# A helical minibinder against an SRPBCC domain-containing protein from Priestia

This site asks a binder to cover aromatic and aliphatic side chains on both strands and helices while also accommodating the lysines, arginines and glutamates among them. Covering nonpolar surface is generally favorable, but a charge shielded from water needs a partner. The target is an SRPBCC domain-containing protein from Priestia, possibly a single domain of it, and the binder is a 75-residue minibinder that meets it with two helices.

Target sequence: MLAAVEKKEDGYIATYNRSLNHSVEKAWDTITKKDKLQKWMSNLEVVDLRKGGTIKFNMNDGTGNSFDISILDFEEQSYLQYEWGEGWVQFELSPKDDGCLLVLKEYIPRL

Starting binder sequence: EEEEEEEEDEEFLAHNLMEAFMRAQKLALLIRELLRLRRRRGGDDEEDDDEEIEELLREYQEVQEEGEGSFFFFF

All structures and effects on binding are computational predictions, and none has been measured. Mutations are always in the binder, and each trial is compared with the current lead, initially the starting design.

## Helix 1 and its partners

In trial 1, grafting Met18→Ala + Gln25→Leu onto the current lead is predicted to loosen its grip greatly. In the lead, Met18 rests on target Trp40, and Gln25 lies against target Trp84, hydrogen bonding to it and to Glu106. Alanine offers less surface and leucine cannot form those bonds, but the variant cannot be placed reliably on the target, so the cause remains uncertain.

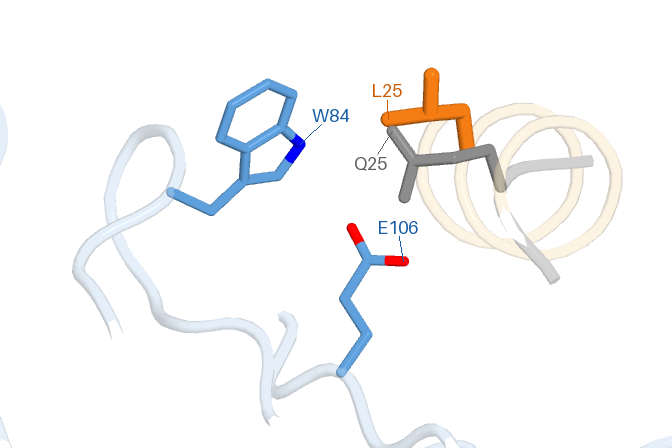
Gln25→Leu with target Trp84 and Glu106; in the close-ups, the old side chain is gray, the new one orange and target residues blue. Only one of the repeated predictions is pictured each time, with dashes for its possible hydrogen bonds; only those that persist from model to model count as bonds in the text.

In trial 2, the Asp9→Ser + Ala20→Trp + Ala24→Val variant is predicted to perform far worse than the current lead. Ser9 gives up the hydrogen bond to target His22 and the salt bridge to Lys26, while Val24 keeps alanine's partners, target Tyr16 and Leu104. Trp20 extends beyond target Tyr16 and Arg18 to Asn17, Leu102 and Leu104, but binder Leu17 loses target Ile31 and binder Glu19 loses its salt bridge to Arg18. The bulky indole may displace the helix, although no mutation is isolated.

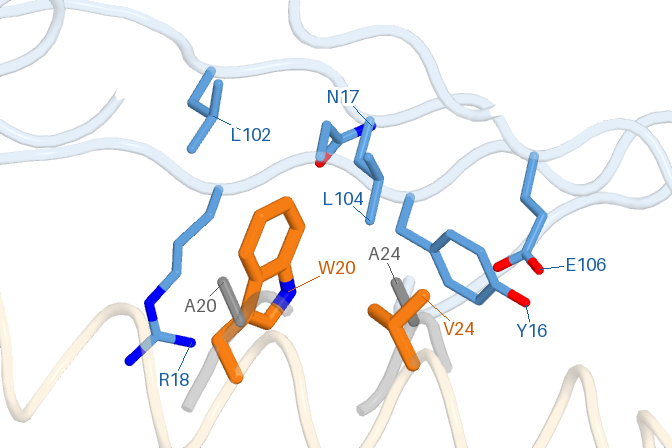
Ala20→Trp + Ala24→Val with target Tyr16, Asn17, Arg18, Leu102, Leu104 and Glu106.

In trial 3, predicted binding with Asp9→Asn + Glu19→Tyr + Glu68→Gln holds. Asn9 retains only a backbone hydrogen bond to target His22, Tyr19 lies against target Arg18 instead of pairing with its charge, and loop position 68 stays out of steady contact. The salt bridges to target Lys26 and Arg18 thus appear replaceable, perhaps because water competes for them.

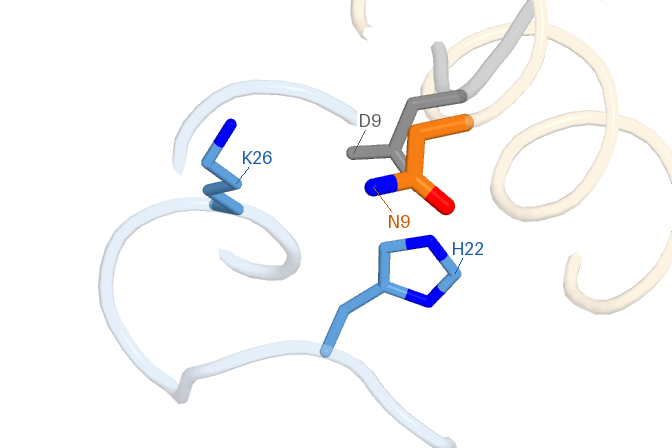
Asp9→Asn with target His22 and Lys26.

## Helix 2 and the target's N-terminal strand

Trial 4, Phe12→Tyr + Leu57→Gln + Gln64→His, gives weaker predicted binding than the current lead. Binder positions 12 and 64 are marginal to the interface before and after. Leu57 on helix 2 covers target Ala3, Ala4 and Val5, whereas Gln57 leaves Ala3 and hydrogen bonds to the Val5 backbone. That bond may be poor compensation for the nonpolar cover lost.

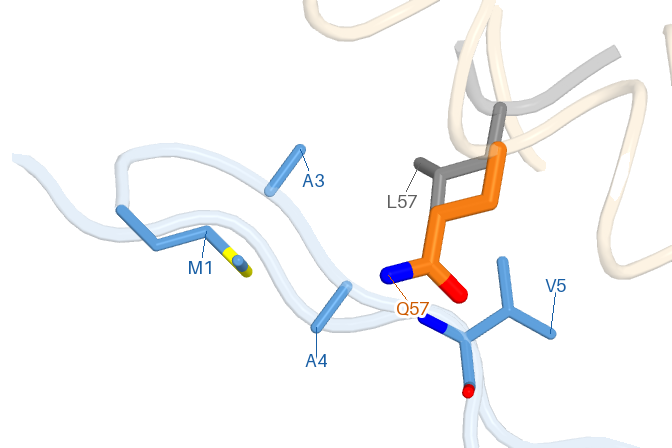
Leu57→Gln with target Met1, Ala3, Ala4 and Val5.

In trial 5, with Asp9→Gly + Met18→Gln + Leu57→Ala in place, the binder is predicted to underperform the current lead. Gly9 keeps only a backbone bond to target His22, and Gln18 stays on target Trp40, adding a hydrogen bond to its backbone. Ala57 reaches only target Val5, and binder Tyr60 loses target Ala3. Both replacements of Leu57 uncover part of this strand, suggesting a shared cause, though glycine may also destabilize helix 1.

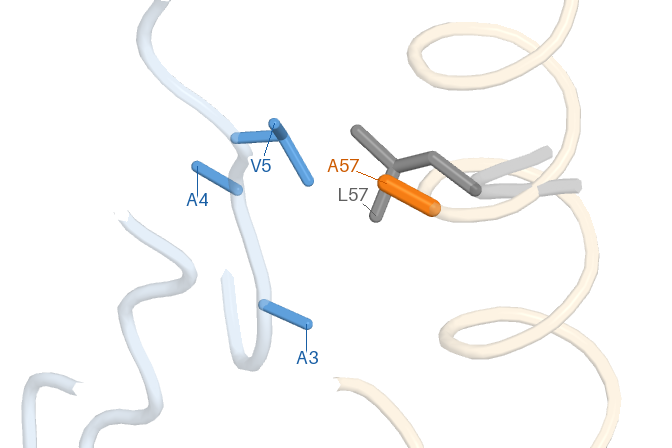
Leu57→Ala with target Ala3, Ala4 and Val5.

## Helix 1 between the target's sheet and helices

In trial 6, the binder carrying Ala24→Leu + Glu59→Arg + Phe75→Pro shows a predicted gain in affinity over the current lead. Ala24 touches target Tyr16 and Leu104, and leucine extends this to Ala14, Thr15, Lys105 and Glu106, apparently filling spare room over the sheet. Position 59 makes no steady contact in either form, while the previously free terminal residue now rests, as Pro75, on target Trp84. Leu24 is the likeliest contributor, but it is not tested alone. This variant becomes the current lead.

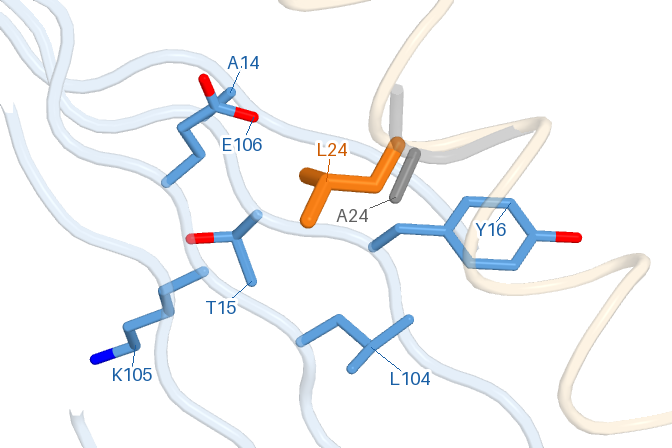
Ala24→Leu with target Ala14, Thr15, Tyr16, Leu104, Lys105 and Glu106.

In trial 7, adding Leu13→Met + Asn16→Asp + Leu17→Ala loosens the modelled grip. Met13 exchanges target Lys26 for Leu20 and Ala27, and Asp16 turns a hydrogen bond with target Arg18 into a salt bridge. Ala17 keeps target Trp40 but cannot reach Thr30 and Ile31 as leucine does. The resulting hydrophobic gap plausibly outweighs the new ion pair.

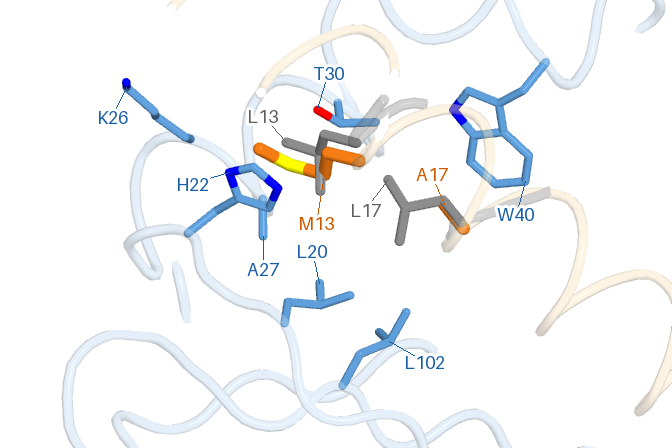
Leu13→Met + Leu17→Ala with target Leu20, His22, Lys26, Ala27, Thr30, Trp40 and Leu102.

In trial 8, the Asn16→Gln + Leu17→Ile + Phe72→Leu variant is predicted to perform on par with the current lead. Gln16 touches target Arg18 and Leu20 without the hydrogen bond, and position 72 remains free. Ile17 preserves leucine's contacts and adds target Leu20, Ala27 and Leu102, though binder Leu13 loses Thr30. Either of these branched hydrophobic side chains seems adequate at position 17. The lead is unchanged.

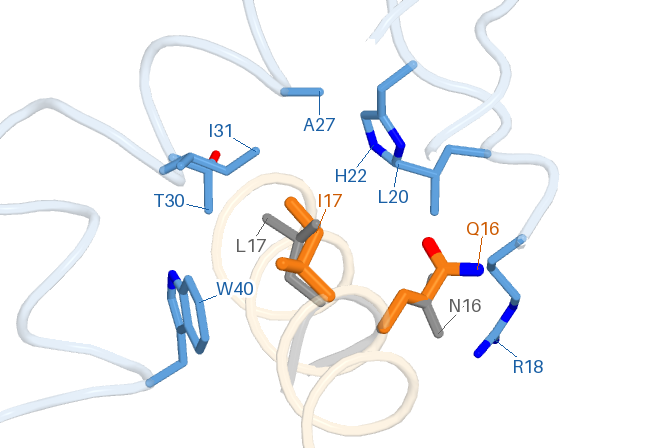
Leu17→Ile + Asn16→Gln with target Arg18, Leu20, His22, Ala27, Thr30, Ile31 and Trp40.

In trial 9, computed binding with Ala14→Gln + Phe74→His stays about level. Gln14 keeps alanine's contact with target Trp40 and adds Lys39, while binder Phe21 loses Trp40. His74 gives up only glancing contacts with target Phe57 and Trp84. Position 14 appears to have room for a longer polar residue, without evident benefit.

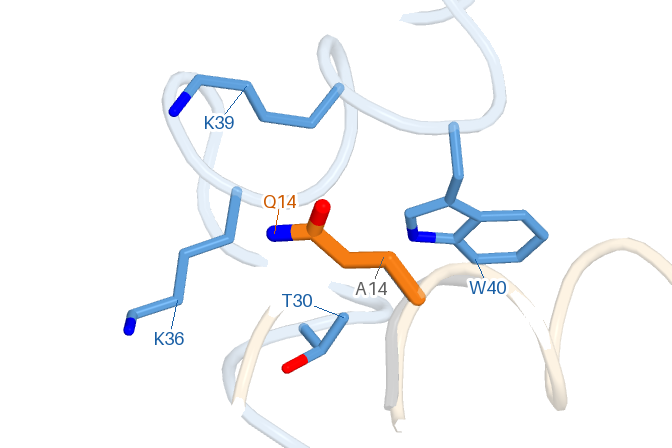
Ala14→Gln with target Thr30, Lys36, Lys39 and Trp40.

## The charged margins

Trial 10, Glu10→Arg + Ala20→Ser + Leu35→Arg, is roughly equivalent to the current lead in predicted affinity. Arg10 replaces a salt bridge to target Lys36 with like-charge proximity, and Ser20 remains on target Tyr16. Arg35 leaves target Tyr12 but gains a salt bridge to Glu86 and a hydrogen bond to the Pro109 backbone. These gains may offset the losses, which include the bonds from binder Asn16 and Glu19 to target Arg18.

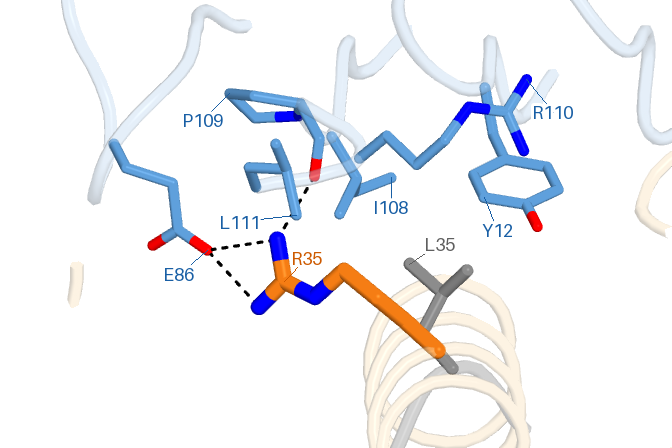
Leu35→Arg with target Tyr12, Glu86, Ile108, Pro109, Arg110 and Leu111.

In trial 11, with Asn16→Lys + Arg23→Lys in place, the binder is expected to match the current lead. Lys23 lies on target Tyr16 as arginine does. Lys16 loses the hydrogen bond to target Arg18 and sets a positive charge beside it, a repulsion that flexible, hydrated side chains can presumably soften.

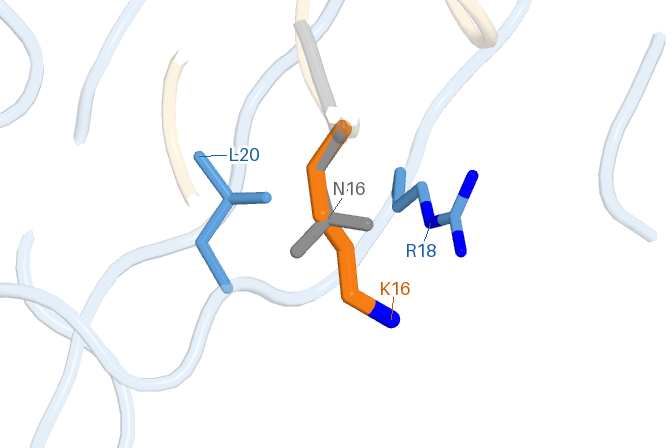
Asn16→Lys with target Arg18 and Leu20.

## The aromatic cluster and neighboring strands

In trial 12, the binder carrying Phe21→Leu + Leu27→Gln shows a large predicted loss of affinity. Phe21 sits among target Trp40, Met41, Trp84 and Phe91. Leu21 no longer reaches Trp84, and binder Gln25 loses both Trp84 and Glu106. Gln27 shifts from target Ala14 toward Ala3, keeping Val5. The ring may brace this whole network, although a polar residue at position 27 could share responsibility.

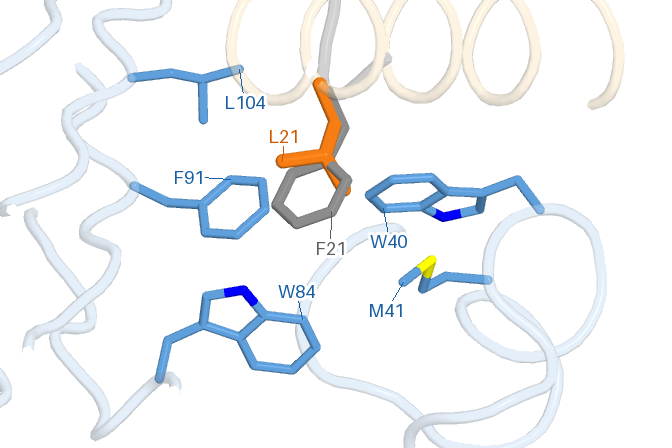
Phe21→Leu with target Trp40, Met41, Trp84, Phe91 and Leu104.

In trial 13, introducing Arg23→Tyr + Arg32→Ile weakens the predicted hold on the target. Tyr23 stays on target Tyr16, and Ile32 stays on target Ile108 but cannot keep arginine's salt bridge to Glu106. Binder Leu24, Leu27 and Ile31 each lose a contact with the sheet. Either the missing charge or altered seating of helix 1 could account for the decline.

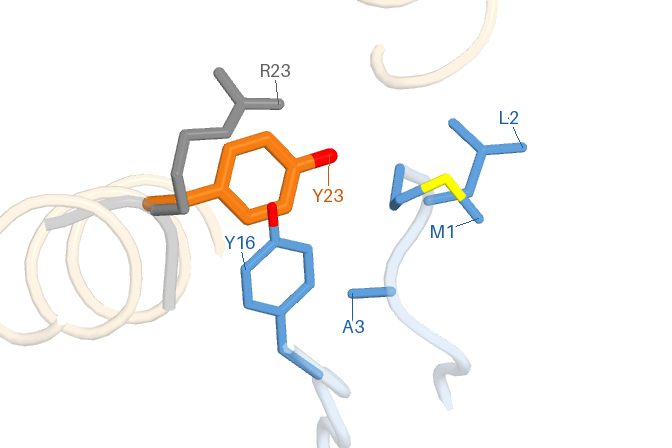
Arg23→Tyr with target Met1, Leu2, Ala3 and Tyr16.

In trial 14, the Met18→Asn + Glu19→Val + Gln25→Lys variant is modelled as comparable to the current lead. Asn18 remains on target Trp40 and hydrogen bonds to its backbone, while Val19 only grazes target Arg18. Lys25 still lies on target Trp84 and trades glutamine's hydrogen bonds for a salt bridge to Glu106. Unlike leucine in trial 1, it can pair with that carboxylate, which may help explain the difference.

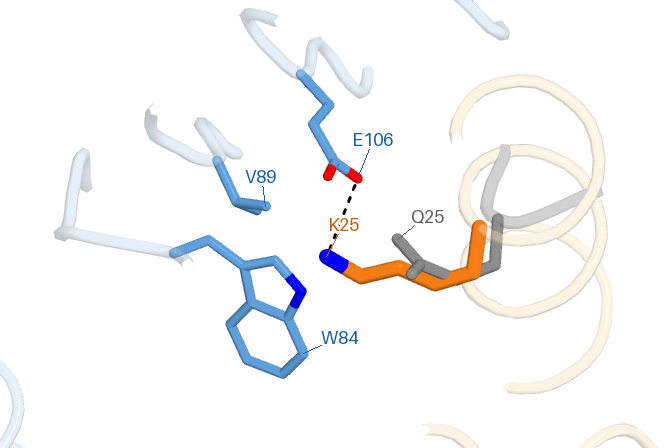
Gln25→Lys with target Trp84, Val89 and Glu106.

In trial 15, predicted binding with Gln25→Arg + Asp50→Trp improves. Arg25 replaces glutamine's hydrogen bonds with a salt bridge to target Glu106, touching both that residue and Trp84, a setting suited to a flat cationic group. On helix 2, Asp50 has no steady contact in the lead, whereas Trp50 spreads over target Val5, Glu6, Lys7 and Tyr12. Both changes plausibly help, and their shares cannot be separated. This variant becomes the current lead.

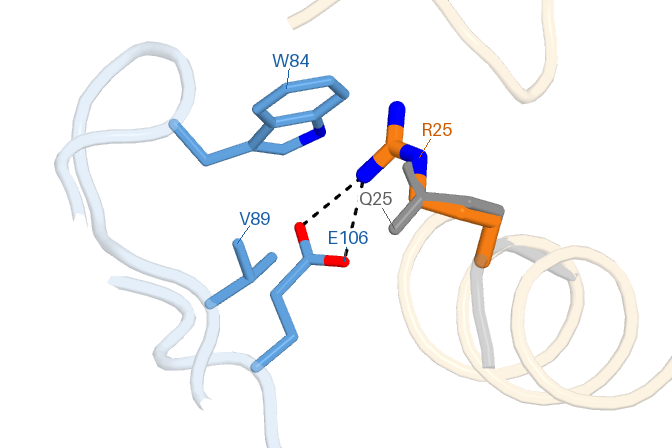
Gln25→Arg with target Trp84, Val89 and Glu106.

Trial 16, Leu35→Phe + Phe73→Leu, is predicted to bind more weakly than the current lead. Position 73 stays on target Met41. Phe35 extends beyond target Tyr12 to Ile108, Pro109 and Arg110, but binder Arg32 loses Ile108 and binder Glu46 loses its salt bridge to Arg110. The rigid ring may gain its contacts at its neighbors' expense.

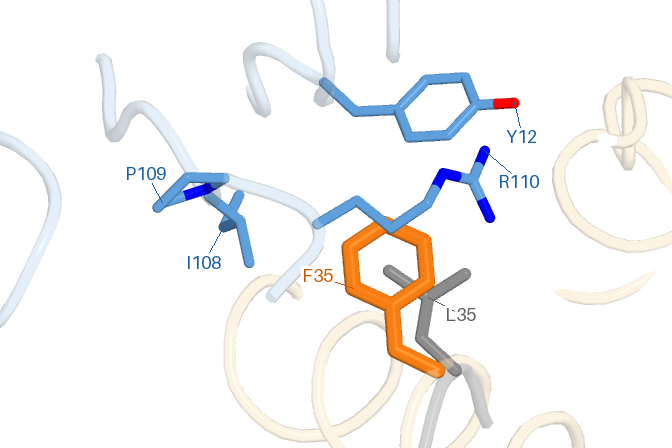
Leu35→Phe with target Tyr12, Ile108, Pro109 and Arg110.

## The interface as a whole

The best design is that of trial 15, which carries Ala24→Leu + Gln25→Arg + Asp50→Trp + Glu59→Arg + Phe75→Pro. It is predicted to bind far better than the starting design, with a confidently modelled interface.

Final binder sequence: EEEEEEEEDEEFLAHNLMEAFMRLRKLALLIRELLRLRRRRGGDDEEDDWEEIEELLRRYQEVQEEGEGSFFFFP

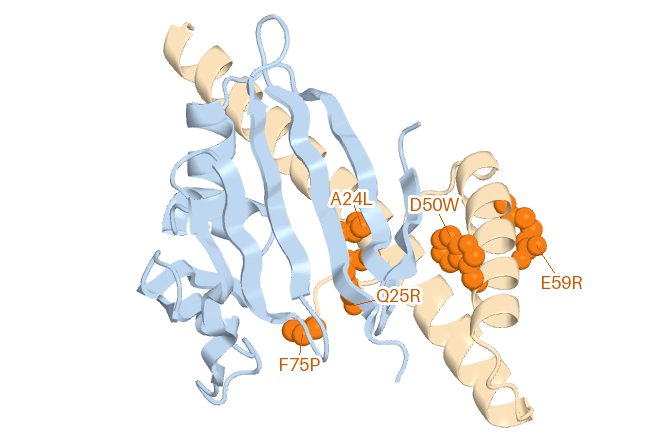
The final complex, with the target pale blue, the binder pale orange and side chains that differ from the start shown as orange spheres.

Every trial combines mutations, so preferences at single positions are inferences. On helix 1, the predictions favor leucine or isoleucine at position 17 against target Thr30, Ile31 and Trp40, phenylalanine at 21 in the aromatic cluster, and leucine at 24 over the sheet. Target Glu106 appears to want polar or cationic partners, best supplied here by binder Arg25 and Arg32. On helix 2, the favored residues are Trp50 over target Val5, Lys7 and Tyr12, and Leu57 along the N-terminal strand. Binder positions 10, 14, 16 and 19 seem more permissive.

The predictions argue against shrinking binder positions 17, 21 or 57, making 27 or 57 polar, and putting purely aliphatic residues at 25 or 32. They also disfavor bulky rings at 20, 23 or 35, where the variants tested lose established contacts nearby.